An arginine reaches out from a helix of our target, with a hydrophobic patch and a long, proline-rich loop close by. The protein is oxepin-CoA hydrolase/3-oxo-5,6-dehydrosuberyl-CoA semialdehyde dehydrogenase, possibly just one domain of it. Every structure and outcome here is a computed prediction, untested by experiment.

Here is the target: MNQQQVNFLKNEAVFHLKHLAPDAKGSWGKMNGQQMVEHMAEMLKVANGRIHHAALPDKERMSKAYAWLMTDKPFRENTINPLLPEEPNPTEYNTMQQAIEAVQKELDHFFEVFESTPGLRIENPIFGNLNFEEQVQLLYKHFQHHLKQFGLINA

And here is the starting minibinder, 66 residues long: MTEDEKKALELLEKLERYIKEGKSKEEIYKAINEFVNAVMGDSPIDAKPRSPEISRRFYKIMKSRK

That arginine is the target's Arg61. The binder meets the site with its second and third helices and the loop between them. Each trial makes substitutions in the best binder so far, which we'll call the template.

We begin with Ile45Leu and Arg50Met, both in the binder's loop. Ile45 rests on the target's hydrophobic patch, Ala65, Trp68 and Phe127, while Arg50 hydrogen-bonds to the backbone of target Pro82. Predicted binding goes down sharply. No reliable pose emerges, so we cannot trace what is lost.

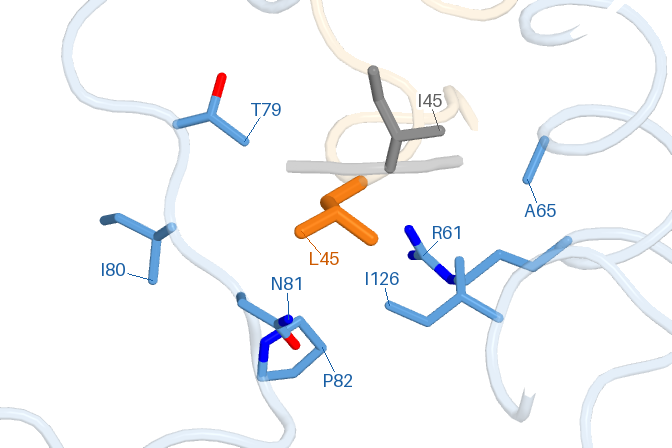
Ile45Leu, with the old side chain gray, the new one orange, and target residues including Arg61, Ala65 and Ile80 blue. Only one of the repeated predictions is pictured each time, with dashes for its possible hydrogen bonds; the text follows the consensus of the predictions, so the two can differ.

Next come Ala47Arg and Met62Glu. Ala47 pairs backbone to backbone with target Ile80 and touches Pro82; Met62, in the third helix, covers target Leu83. If we apply both, binding is expected to fall steeply. The pose is uncertain, but both charges plausibly suit these nonpolar surfaces poorly.

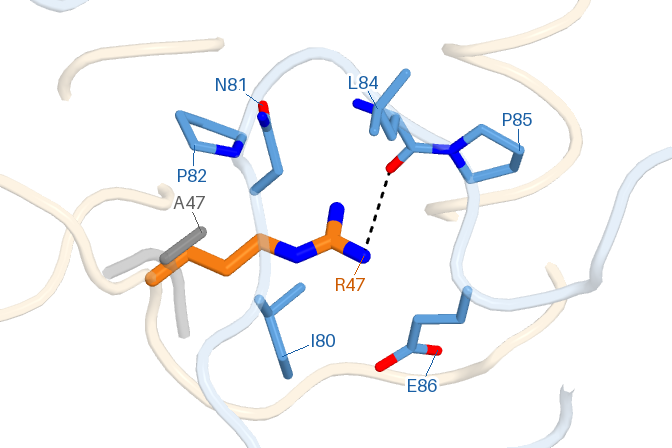
Ala47Arg beside target Ile80, Asn81 and Pro82.

Ala47Ile revisits that alanine, together with Tyr59Glu, whose tyrosine lies against target Leu84 and Pro85. The computed outcome is a large loss, with no dependable placement. Branching may crowd the backbone pairing, or the aromatic ring may be missed.

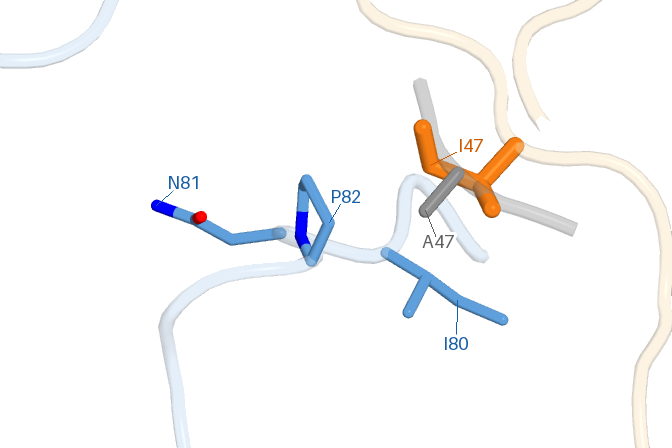
Ala47Ile with target Ile80, Asn81 and Pro82.

Ala47Leu and Pro49Leu change two loop residues that both touch target Ile80. The modelled interaction suffers badly. Without a trustworthy pose, we can only suspect added bulk or the loss of proline's rigidity.

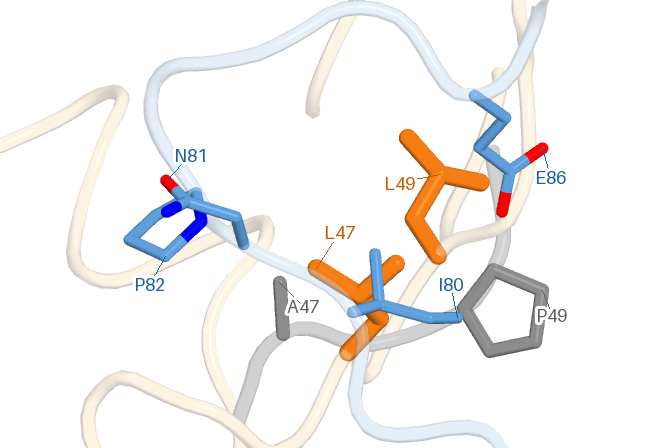
Ala47Leu and Pro49Leu laid onto the earlier design's pose, near target Ile80 and Pro82.

Now take Asp46Glu and Ser55Met. Asp46 forms a salt bridge with target Arg76 and hydrogen-bonds to the Ile80 backbone; Ser55 touches target Pro85. Here predicted binding gets much worse, and the placement is unclear. Glutamate keeps the charge, so perhaps length matters, at either position.

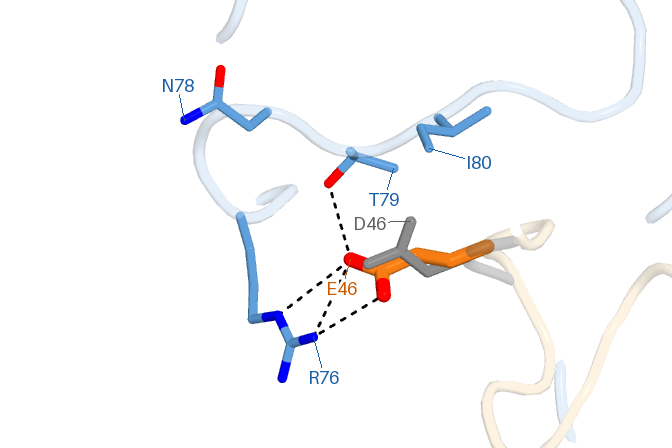
Asp46Glu among target Arg76, Asn78, Thr79 and Ile80.

Consider Asn37Ser and Pro44Asp. Asn37, in the second helix, hydrogen-bonds to target Asp58 and Arg61, and Pro44 leans on target Lys64 and Ala65. Our model suggests that the pair greatly hinders recognition. It offers no firm pose; serine may be too short, or the loop too loose without proline.

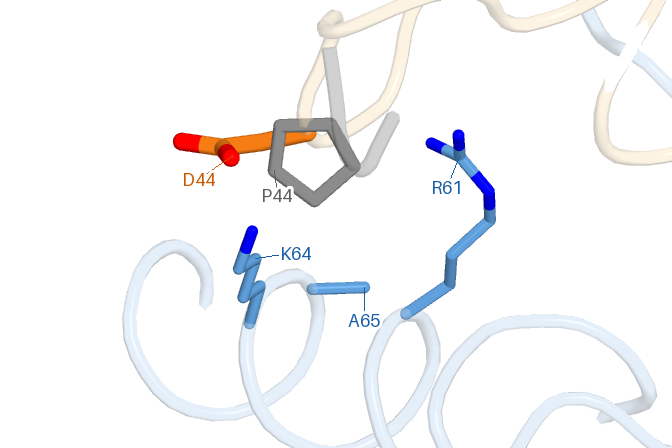
Pro44Asp facing target Arg61, Lys64 and Ala65.

Pro49Thr replaces the proline on target Ile80, while Lys66Tyr changes the binder's terminal residue, which grazes target His52 and Ala54. Computed binding goes far down, leaving no convincing pose. The proline had more contact to lose, though this trial cannot separate the two.

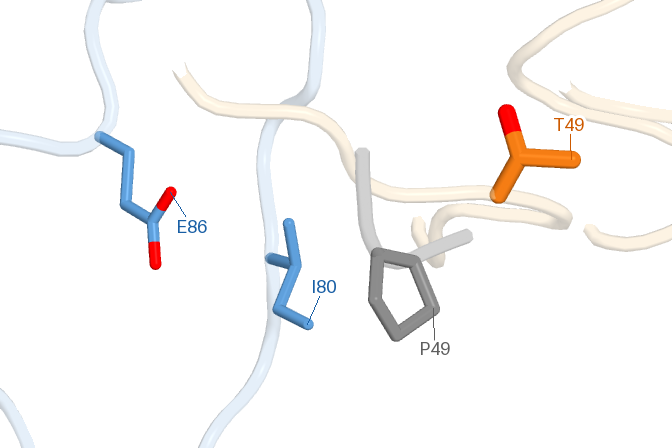
Pro49Thr with target Ile80 and Glu86.

Pro44Val and Arg50Leu alter the loop's contacts with the target's helix and its Pro82, respectively. With both applied, binding is predicted to drop heavily. The binder has no assured position, possibly because both original residues help shape its loop.

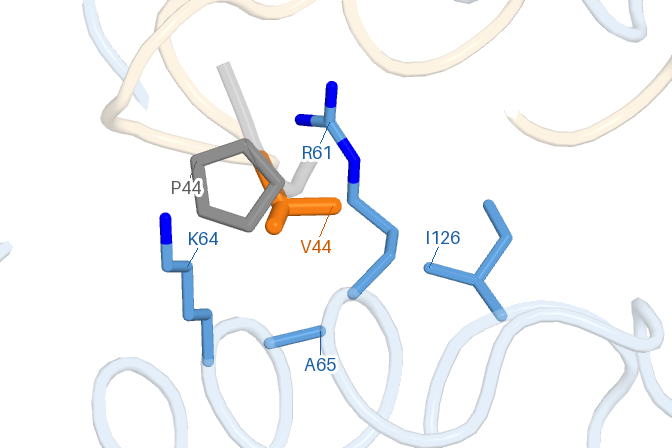
Pro44Val near target Arg61, Lys64, Ala65 and Ile126.

What about Arg50Met alone, at that contact with target Pro82? The predicted outcome is a loss. The pose is again doubtful, and methionine cannot supply arginine's side-chain hydrogen bond, which may matter in this template.

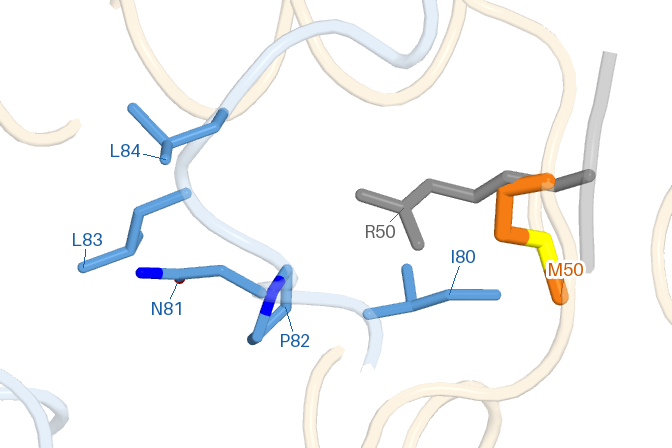
Arg50Met along the target's loop from Ile80 to Leu84.

Now Arg50Met comes with Tyr29Asp, replacing a second-helix tyrosine that only brushes target Pro57. The modelled interaction benefits, and both substitutions enter the template. Asp29 settles against Pro57, while Met50 leaves target Pro82 and just skims Glu87. Binder Val36 gains target Arg61, binder Phe58 gains target Leu56, and binder Tyr59 trades target Pro85 for a hydrogen bond to Glu42. Comparison with the previous trial credits Tyr29Asp, at least alongside Met50; perhaps the smaller residue lets the helix seat better.

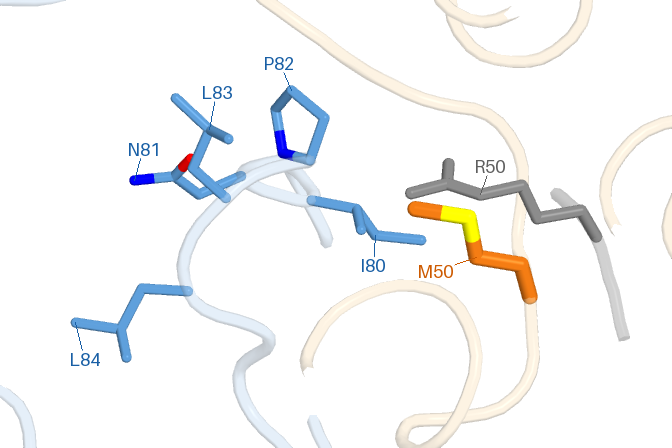
Arg50Met beside target Ile80, Pro82 and Leu84.

Ala38Phe changes a second-helix residue with no lasting target contact. For this substitution, predicted binding gets worse. Phenylalanine finds no steady partner either, so the contacts don't explain the result.

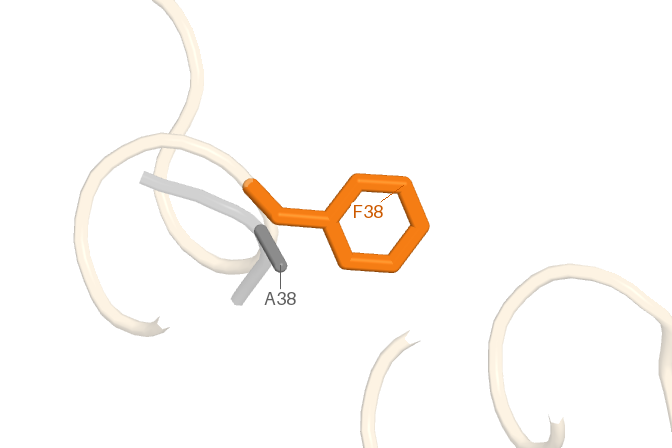
Ala38Phe, with no target residue close enough to draw.

Take Gly41Glu with Ile45Leu. The glycine's backbone hydrogen-bonds to target Arg61, and the isoleucine occupies the hydrophobic patch. Our model suggests that this hinders recognition. Leucine keeps the patch, but Glu41 hardly reaches Arg61, binder Val36 loses its contacts, and binder Asp46 loses its bond to target Ile80. Either substitution might be nudging the loop out of register.

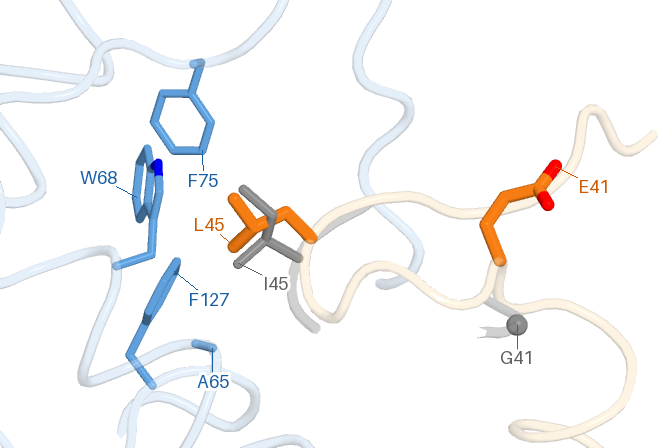
Ile45Leu and Gly41Glu, with target Ala65, Trp68, Phe75 and Phe127.

Ala8Gln sits in the first helix, without steady target contact. Predicted binding goes up, and we carry it forward. Gln8 makes no steady contact either, yet binder Ser55 now hydrogen-bonds to the backbone of target Leu84 and Glu86, while some packing on target Leu56 and Pro85 disappears. The effect is presumably indirect.

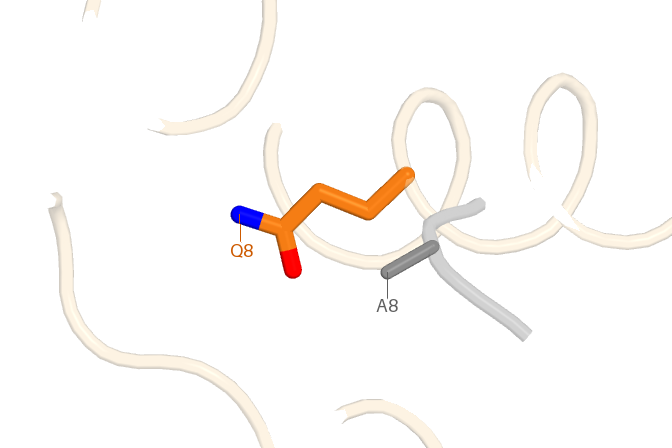
Ala8Gln, with no target residue within drawing distance.

Ile32Arg and Ile45Val replace the isoleucines on target Pro57 and the hydrophobic patch, respectively. If we make both, binding is expected to plunge. No credible pose remains; arginine may suit the proline ring poorly, and valine may underfill the patch.

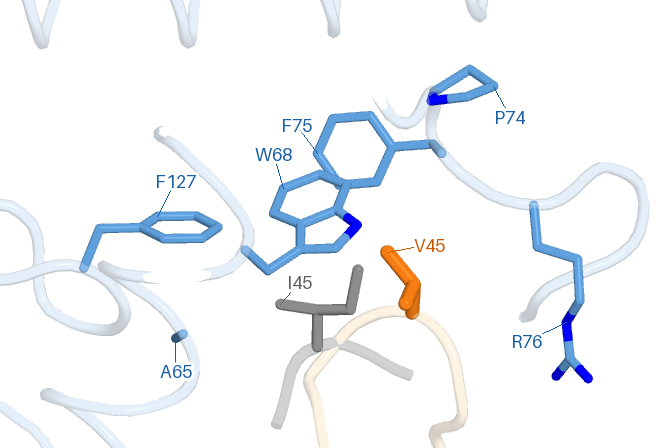
Ile45Val amid target Ala65, Trp68, Phe75 and Phe127.

Ala47Tyr and Ser55Val change residues that hydrogen-bond to the target's backbone, the first at Ile80, the second at Leu84 and Glu86. The computed outcome is a large loss. Tyr47 keeps the backbone pairing and even bonds to target Arg61, but Val55 lacks serine's hydroxyl and its bonds, and binder Asn33 releases target Asp58. New contacts in the loop apparently cannot repay losses along the helices.

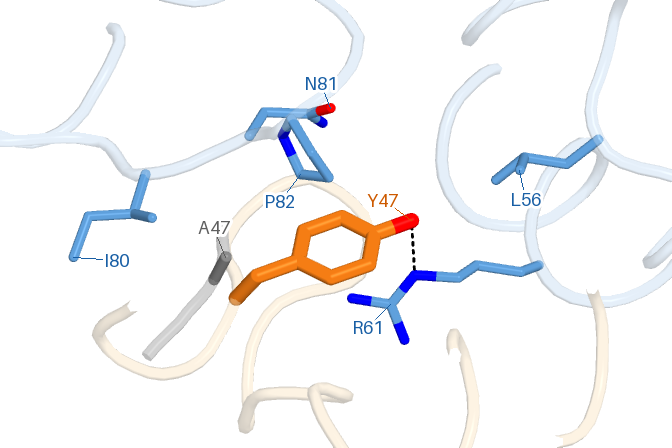
Ala47Tyr among target Leu56, Arg61, Ile80 and Pro82.

Pro44Gly and Asp46Lys replace the proline against target Lys64 and Ala65 and the acid paired with target Arg76. The predicted interaction suffers. Neither new residue holds a contact, the binder shifts, and its loop loses backbone bonds to target Arg61 despite fresh packing elsewhere. Charge repulsion and extra flexibility are both plausible causes.

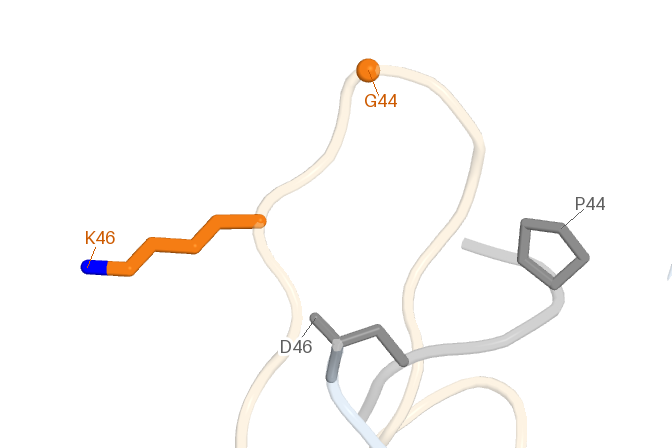
Asp46Lys and Pro44Gly, with the old binder laid onto the new pose and no target residue near enough to draw.

Then we have Asn33Asp and Ile45Arg. Asn33 touches target Pro57 and bonds to the Asp58 backbone; Ile45 sits on the patch. With this pair, modelled binding gets far worse, and the pose is unresolved. An acid beside an acid, and a charge on a greasy surface, could each be costly.

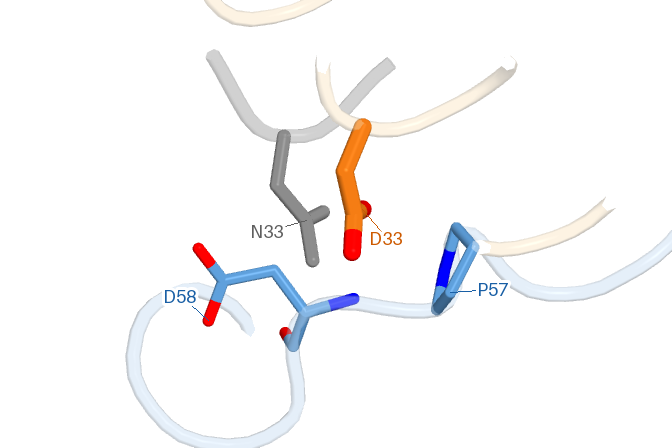
Asn33Asp next to target Pro57 and Asp58.

Glu13Lys changes a first-helix residue with no regular target contact, and Gly41Glu returns to the glycine bonded to target Arg61. Our model suggests that together they enhance recognition, so both join the template. This time Glu41 keeps the backbone bond. Binder Asp46 adds a hydrogen bond to target Thr79, and binder Ser55 regains target Pro85. An acid near Arg61 may help, but neither substitution is tested alone.

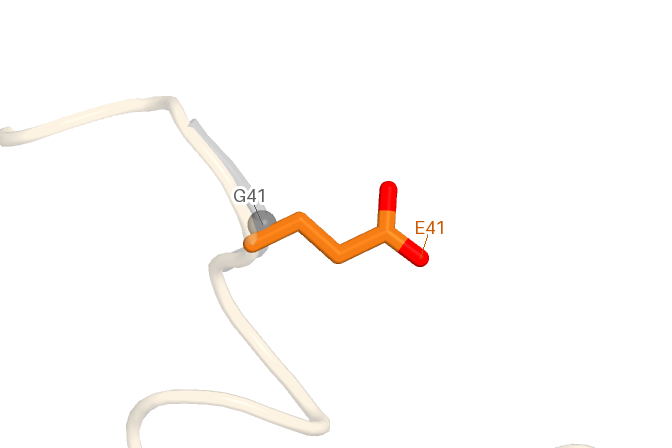
Gly41Glu, with no target residue close enough to appear.

Glu41Trp and Ile45Val alter that same partner of target Arg61 and the residue on the patch. Predicted binding goes down sharply. Trp41 lies against target Arg61 and Pro82, and valine still reaches the patch, but binder positions 41 and 43 lose their backbone bonds to Arg61. Packing seems a poor replacement for those bonds, though the smaller valine may contribute.

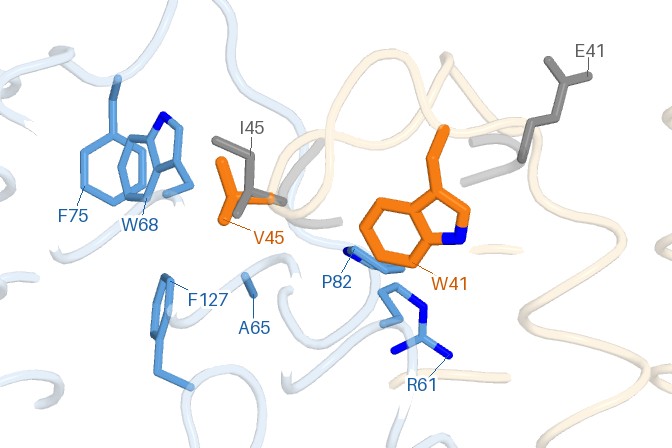
Ile45Val and Glu41Trp with target Arg61, Trp68, Pro82 and Phe127.

The best design overall carries Ala8Gln, Glu13Lys, Tyr29Asp, Gly41Glu and Arg50Met. It is predicted to be far better than the start, with a confidently modelled interface in which binder Met50 rests on target Pro82.

Its sequence is: MTEDEKKQLELLKKLERYIKEGKSKEEIDKAINEFVNAVMEDSPIDAKPMSPEISRRFYKIMKSRK

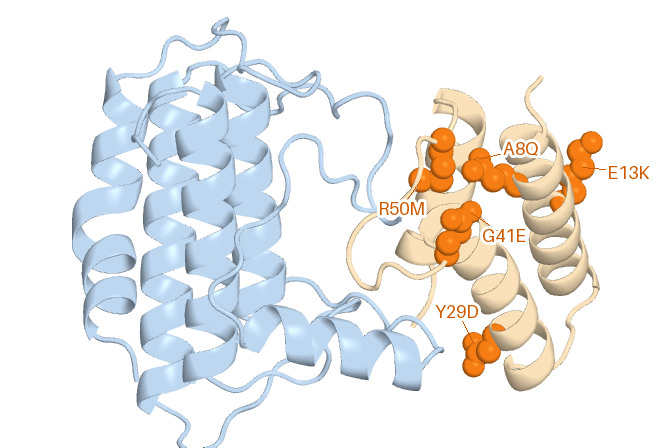
The final complex, with the target pale blue, the binder pale orange, and side chains that differ from the start as orange spheres.

So what does this target want? The predictions favor a binder that offers target Arg61 hydrogen bonds from Asn37 and from the backbone at positions 41 and 43. In the binder's loop, they favor isoleucine at 45 for the hydrophobic patch, aspartate at 46 for target Arg76, a small alanine at 47 against target Ile80, and prolines at 44 and 49. On one flank, binder Asp29, Ile32 and Asn33 gather around target Pro57. On the other, binder Phe58, Tyr59 and Met62 cover the target's nonpolar stretch from Leu83 to Pro85, with binder Ser55 bonding to the backbone nearby.

Most of these preferences come from paired substitutions, so hold each one loosely. Taken together, the predictions argue against new charges at binder positions 32, 45, 47, 59 and 62, against reversing the salt bridge, and against bulk at 41 or 47. They favor keeping the centre of the loop intact and looking for gains at the edge of the interface and beyond it.